# Shaping a minibinder around a loop tryptophan

Let's begin with a tryptophan. It sits in a loop of our target, a DUF4440 domain-containing protein from Actinomycetes, and both helices of a 72-residue minibinder gather around its ring. The structures and binding effects we will discuss are all computed, and none has been measured.

Here is the target: MGDQEQVSTDQRDERGVRQALSRIADAWAAGDADGYARQFSQDADYTAFDGTRMAGRQAIADGHRALFRGIMKGSRMTMEQPSIRFVTDDVAVVCALGGIVMRWQGDRTRPSAKRRSSVTFVFLREGDDWLATAFQNTRYRPFANTLPGKLATLSSRDG

And here is the starting binder: PPYFAANGKMTPEDRAKSRTIDTLEAKISKLLRKMAKIRARGGKSKDDKRKLRKYKRIADGYDDILEDLIPV

That tryptophan is the target's Trp104. The site also offers a hydrophobic patch, formed by Leu67, Ile71 and Met72, and a set of positive charges: Arg103, Lys114, Arg115, Arg139 and Arg141. Each variant makes one change to the parent sequence, meaning the best design so far, and is compared with it.

## The helices around Trp104

We start in the binder's first helix with Leu32 to Met, and predicted binding is unchanged. Both side chains lie against the target's Trp104, so one flexible hydrophobic group seems to stand in for the other. We keep leucine.

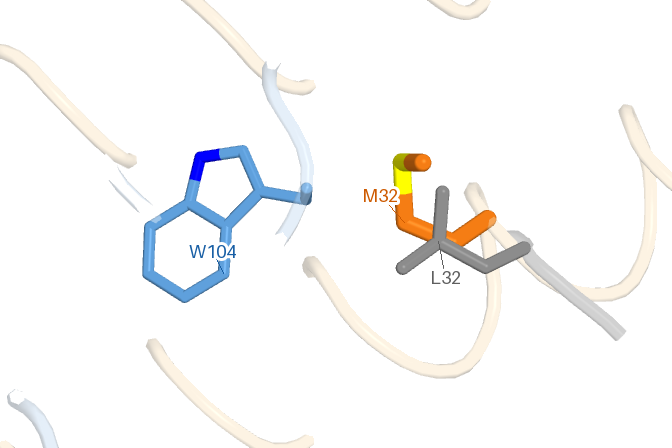
Leu32 to Met beside the target's Trp104, with the old side chain in gray, the new one in orange and the target in blue. In every panel, a dashed line is a polar contact in that particular model; some don't hold up in repeat predictions, and the text doesn't count them.

In the same helix, Glu25 to Gly is predicted to be tolerated. Glutamate touches the target's Ile71 and forms a salt bridge with Arg103, whereas glycine hardly reaches either. That bridge apparently contributes little overall. Glutamate stays.

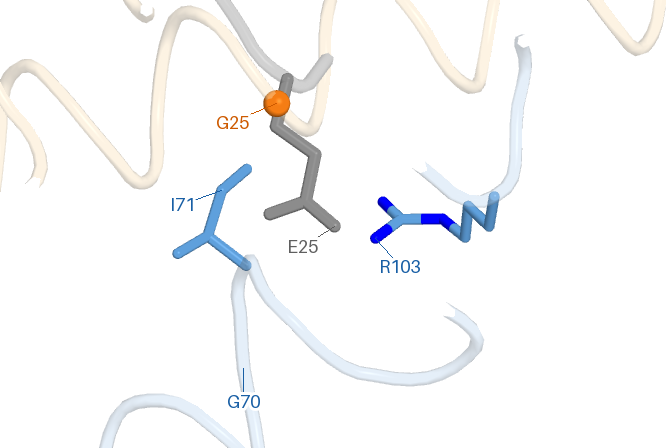
Glu25 to Gly, with the target's Gly70, Ile71 and Arg103.

Over in the second helix, Leu66 to Met ranks worse. Leucine contacts both Ile71 and Trp104 of the target. The variant has no reliable modelled pose, so we can only suppose that a branched side chain fills this space better than a straight one.

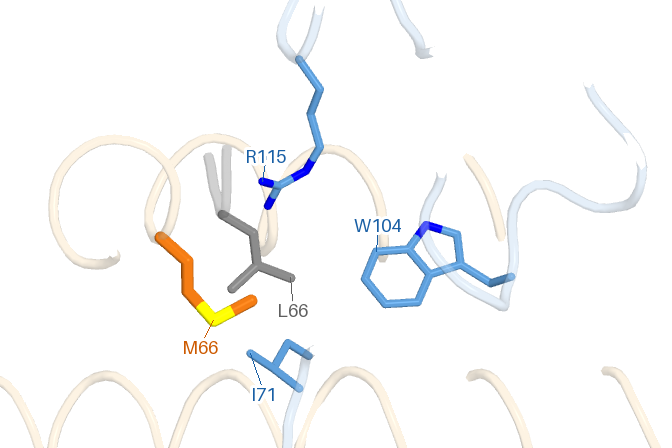
Leu66 to Met among the target's Ile71, Trp104 and Arg115.

With Ile28 to Phe, in the first helix, computed binding goes down. Isoleucine rests on the target's Trp104, and a rigid ring may be too bulky there, although the variant's placement is too uncertain to show a clash. Both Leu66 and Ile28 remain in the parent sequence.

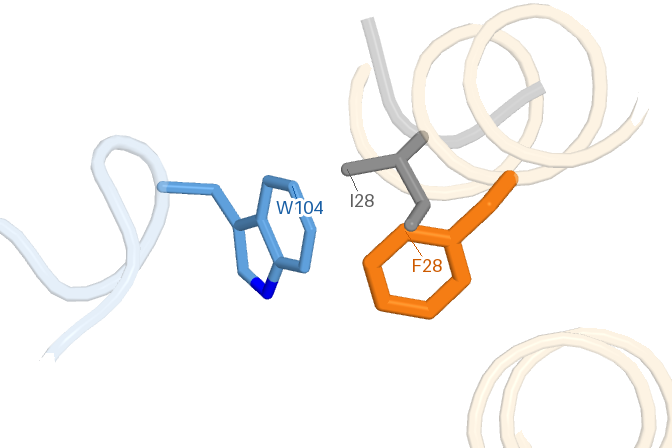
Ile28 to Phe next to the target's Trp104.

## The binder's terminal loops

Now take Pro71 to Tyr, in the binder's C-terminal loop: it ranks far worse. Proline only grazes the target around Phe49, Asp50 and Leu67, so its contacts don't explain so large a drop, and the variant cannot be placed with confidence. Perhaps proline's restricted backbone positions its neighbour Val72, which makes a main-chain hydrogen bond with the target's Phe49. Or perhaps tyrosine simply lacks room. We keep proline.

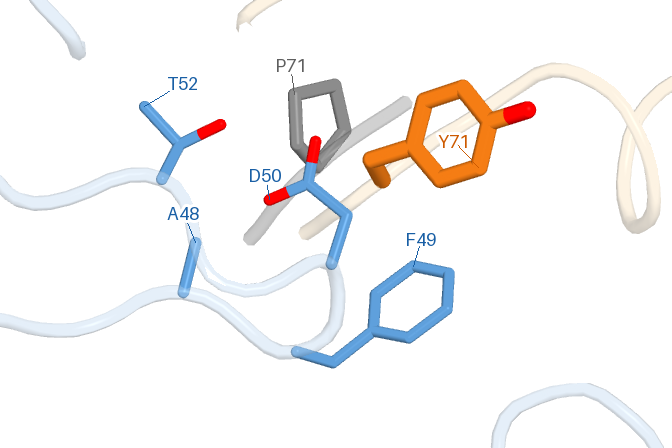
Pro71 to Tyr, with the target's Ala48, Phe49, Asp50 and Thr52.

In the N-terminal loop, Tyr3 to Ser is predicted to be damaging. Tyrosine spreads over the target's Ala66, Leu67, Gly70 and Ile71, and hydrogen-bonds to the backbone of that isoleucine. No dependable pose emerges with serine, which is probably too small and polar to cover this surface. Tyrosine stays.

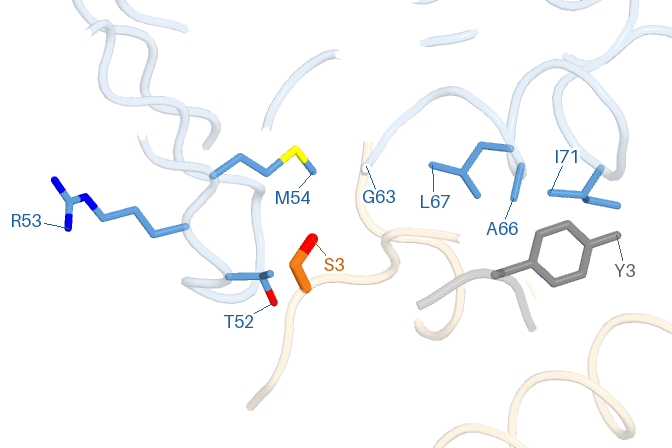
Tyr3 to Ser, laid onto the parent's pose, near target residues including Ala66, Leu67 and Ile71.

## The edge of the tryptophan contact

Change Ala59 to Ile in the binder's second helix, and computed binding goes up. Alanine makes no consistent contact, while isoleucine reaches the target's Trp104. Elsewhere, the binder's Tyr3 loses its hydrogen bond and its Glu67 loses a salt bridge to the target's Arg139, so covering more of the ring seems to outweigh both. Ile59 joins the parent sequence.

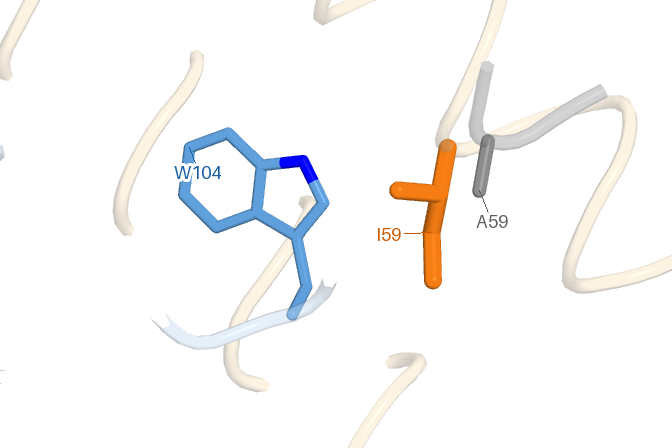
Ala59 to Ile beside the target's Trp104.

## Along the N-terminal loop

Pro2 to Asn ranks better, and we carry it forward. Either residue merely brushes the target's Ala66, so the effect looks indirect. The binder's Tyr3 regains its hydrogen bond to the target's Ile71 and its contact with Gly70, and the binder's Ala6 now meets the target's Met54. Releasing proline's constraint may let the loop settle.

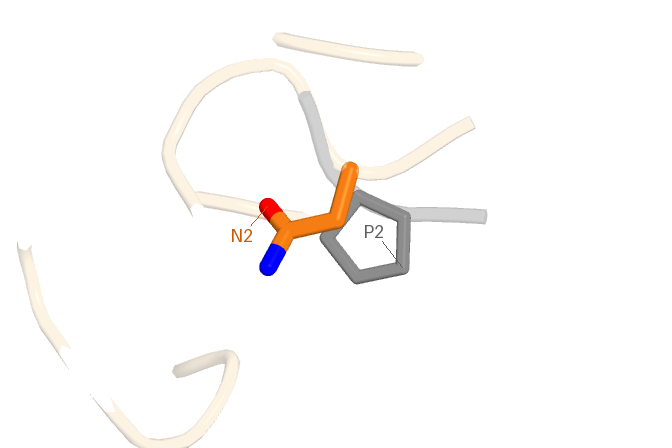
Pro2 to Asn, with no target residue near enough to be drawn.

Next door, Tyr3 to Val leaves predicted binding unchanged. Valine touches the target's Gly63 and Leu67 and gives up the hydrogen bond. Recall that serine ranks worse here, though in an earlier parent. Together they suggest that hydrophobic cover matters more than a hydroxyl. We retain tyrosine.

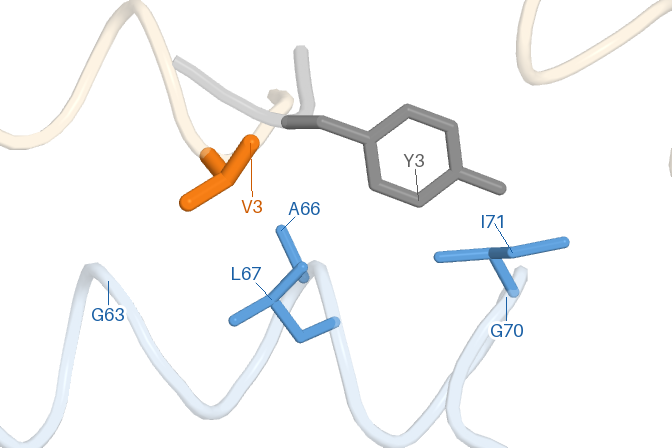
Tyr3 to Val, with the target's Gly63, Ala66, Leu67, Gly70 and Ile71.

Further along the loop, Ala6 to Tyr ranks about the same. Alanine contacts the target's Met54, and tyrosine adds Thr52, Asp62 and Gly63. Notice that a wider footprint need not raise predicted binding. Alanine stays.

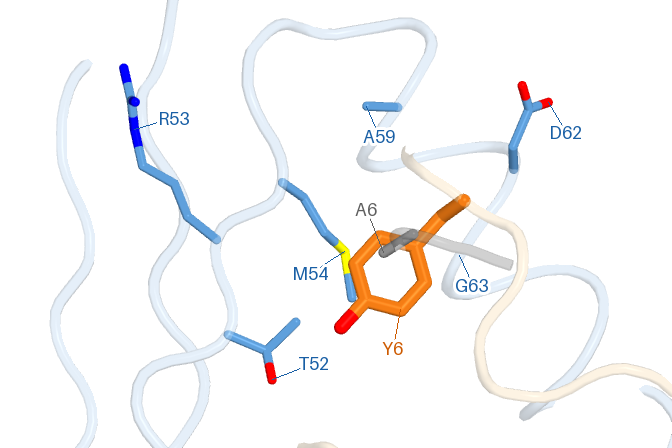
Ala6 to Tyr near target residues including Thr52, Met54, Asp62 and Gly63.

## Trp104 and the nearby charges

In the second helix, Asp63 to Gln is predicted to be tolerated. Aspartate lies against the target's Trp104 and pairs with Arg115. Glutamine loses that salt bridge but hydrogen-bonds to Trp104 and Gln105, while the binder's Asp60 picks up bridges to the target's Lys114 and Arg115. These trades may cancel, and we keep aspartate.

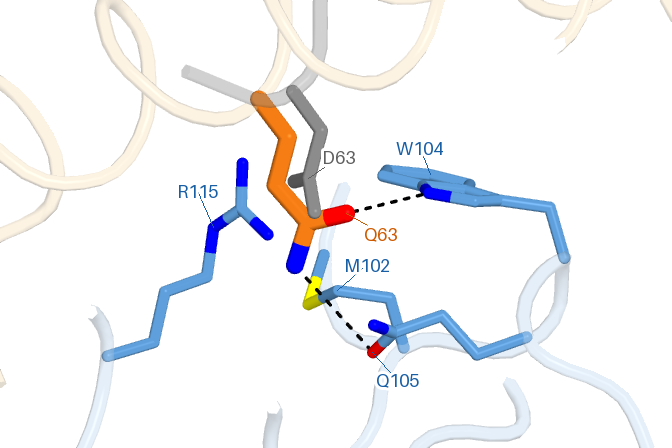
Asp63 to Gln among the target's Met102, Trp104, Gln105 and Arg115.

When we change Leu32 to Val in the first helix, computed binding holds steady. The shorter side chain nearly loses touch with the target's Trp104. Since methionine is also tolerated, this position looks peripheral. Leucine remains.

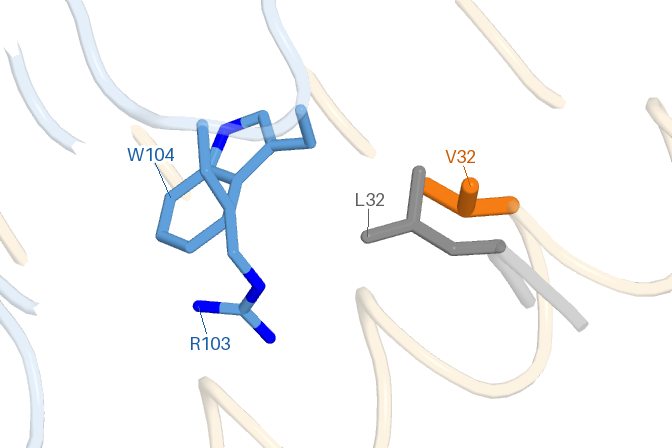
Leu32 to Val, with the target's Arg103 and Trp104.

Asp68 to Asn, at the end of the second helix, ranks level with the parent sequence and is not adopted. A salt bridge to the target's Arg141 gives way to a glancing contact. Charge pairs compete with water, which may be why this one seems dispensable.

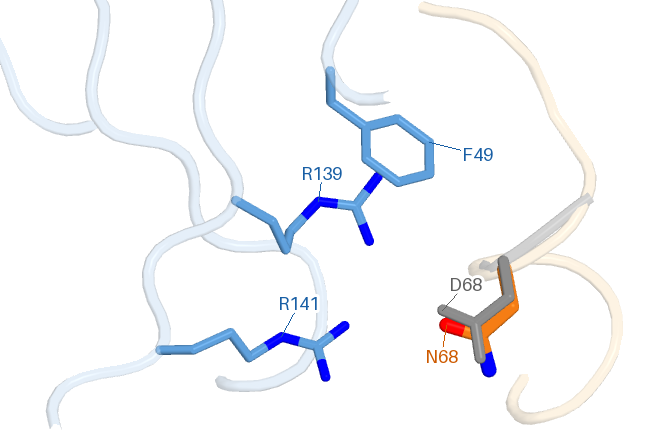
Asp68 to Asn near the target's Phe49, Arg139 and Arg141.

## Facing the target's Arg103

With Glu25 to Asp in the first helix, predicted binding is improved. Aspartate, one carbon shorter, keeps the contact with the target's Ile71 and the salt bridge to Arg103, and adds a backbone hydrogen bond with that arginine. The shorter reach plausibly suits this bond. Asp25 enters the parent sequence.

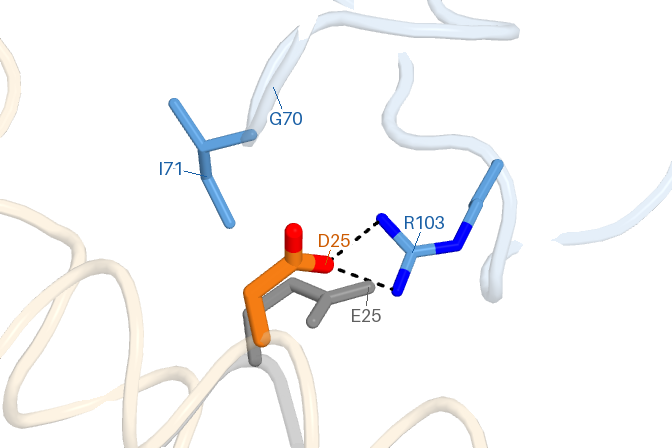
Glu25 to Asp, with the target's Gly70, Ile71 and Arg103.

From there, Asp25 to Ser makes no real difference to computed binding. Serine loses the salt bridge but hydrogen-bonds to the target's Arg103, including the backbone bond. Aspartate and serine share that bond, while glutamate and glycine lack it, so it may matter more than charge. We continue with aspartate.

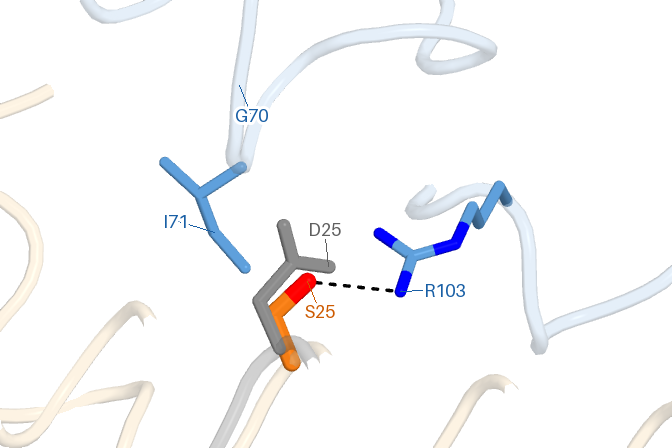
Asp25 to Ser beside the target's Gly70, Ile71 and Arg103.

## Around the target's Lys114

Glu67 to Val, in the second helix, is predicted to be advantageous. Why would removing an acid help beside so many positive charges? In this parent, glutamate makes no salt bridge, only a contact with the target's Lys114 and a backbone hydrogen bond to Arg139. Valine preserves both and also leans on Arg115. Lysine and arginine have hydrocarbon stems, which valine probably suits. We carry Val67 forward.

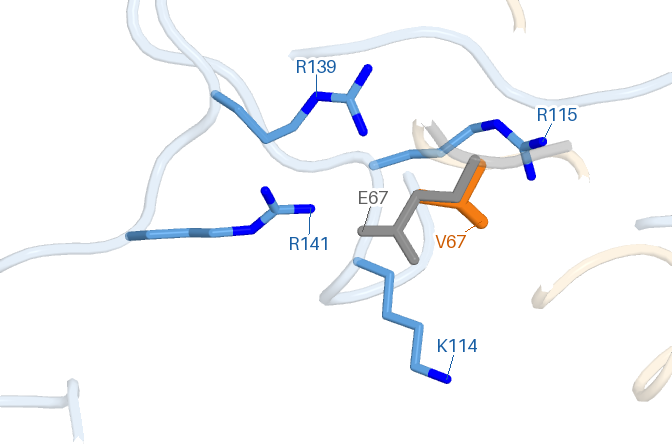
Glu67 to Val among the target's Lys114, Arg115, Arg139 and Arg141.

One helical turn back, Asp64 to Ser ranks about the same. The salt bridge to the target's Lys114 becomes a hydrogen bond, so a neutral polar partner appears sufficient. Aspartate stays.

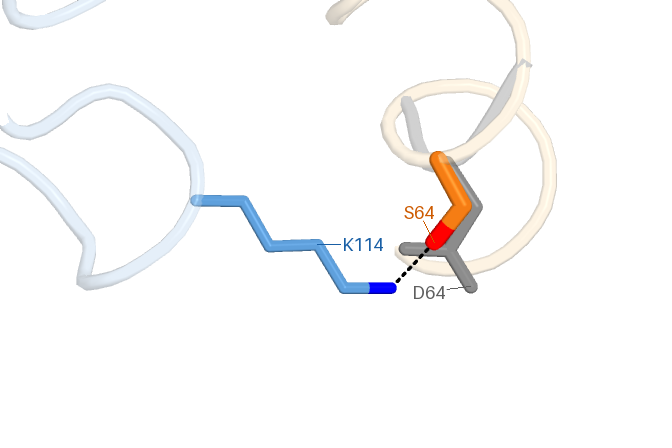
Asp64 to Ser next to the target's Lys114.

## From the Met54 strand to the tryptophan loop

Predicted binding is unchanged by Ala6 to Gln in the N-terminal loop. Glutamine keeps the contact with the target's Met54 and extends to Thr52. As with tyrosine, the extra reach brings no evident benefit, so we keep alanine.

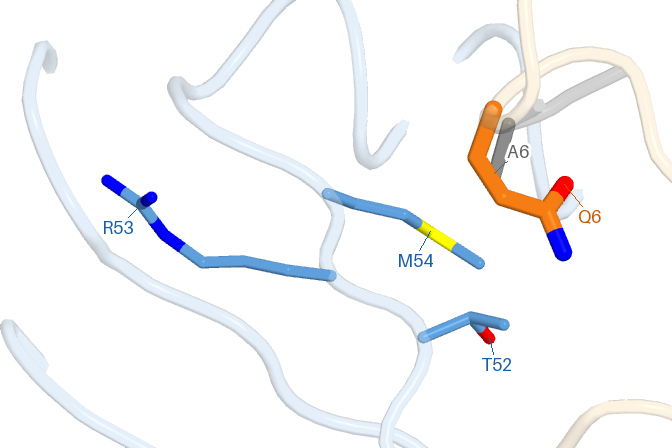
Ala6 to Gln, with the target's Thr52 and Met54.

For Asp63 to Tyr, in the second helix, predicted binding is reduced. Tyrosine contacts the target's Met102, Trp104 and Arg115 but makes no salt bridge. Glutamine's tolerance suggests that the trouble is bulk or uncompensated polar bonding, rather than charge alone. The binder's Val72 also loses its bond to the target's Phe49, though the same loss is tolerated in the Ser25 variant. Aspartate remains.

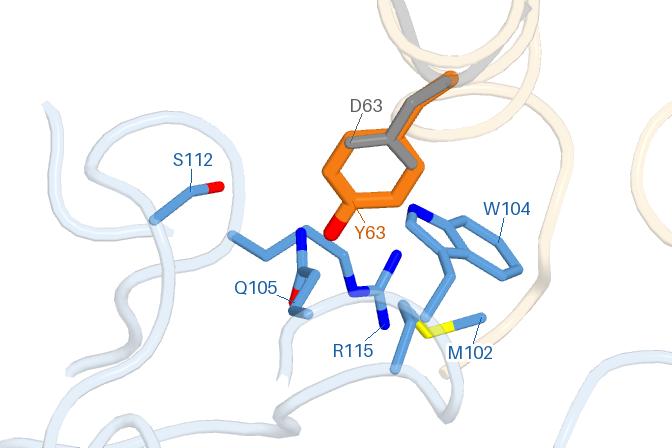
Asp63 to Tyr among the target's Met102, Trp104, Gln105, Ser112 and Arg115.

## The whole interface

The best design combines Pro2 to Asn, Glu25 to Asp, Ala59 to Ile and Glu67 to Val. It ranks far better than the start, and its interface is predicted with confidence.

Here is its sequence: PNYFAANGKMTPEDRAKSRTIDTLDAKISKLLRKMAKIRARGGKSKDDKRKLRKYKRIIDGYDDILVDLIPV

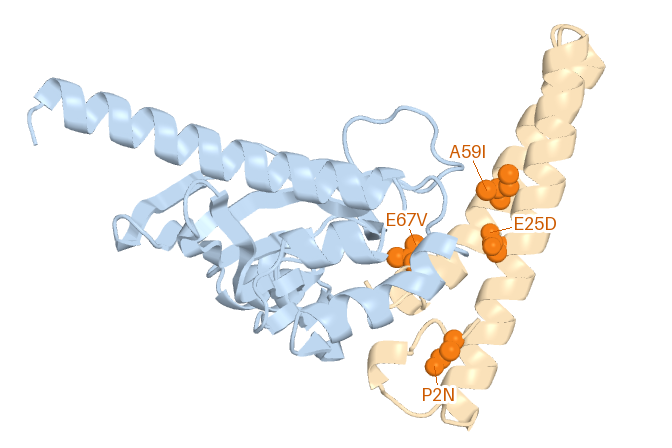
The final complex, with the target in pale blue, the binder in pale orange and the side chains that differ from the start as orange spheres.

So what does this target want? Around its Trp104, the predictions favor branched aliphatic side chains: isoleucine at binder positions 28 and 59 and leucine at 66, with more freedom at 32. They favor a polar residue such as aspartate or glutamine at 63, a short hydrogen-bonding residue at 25 facing the target's Arg103, and valine at 67 against its Lys114 and Arg115. The binder's charges at 64 and 68 each appear replaceable.

In the binder's loops, the predictions favor asparagine over proline at 2, hydrophobic cover at 3, and proline at 71, where the flanking Ile70 and Val72 meet the target's hydrophobic patch. Extra size at 6 adds little. They argue against serine at 3, methionine at 66, and the aromatic rings tried at 28, 63 and, above all, 71.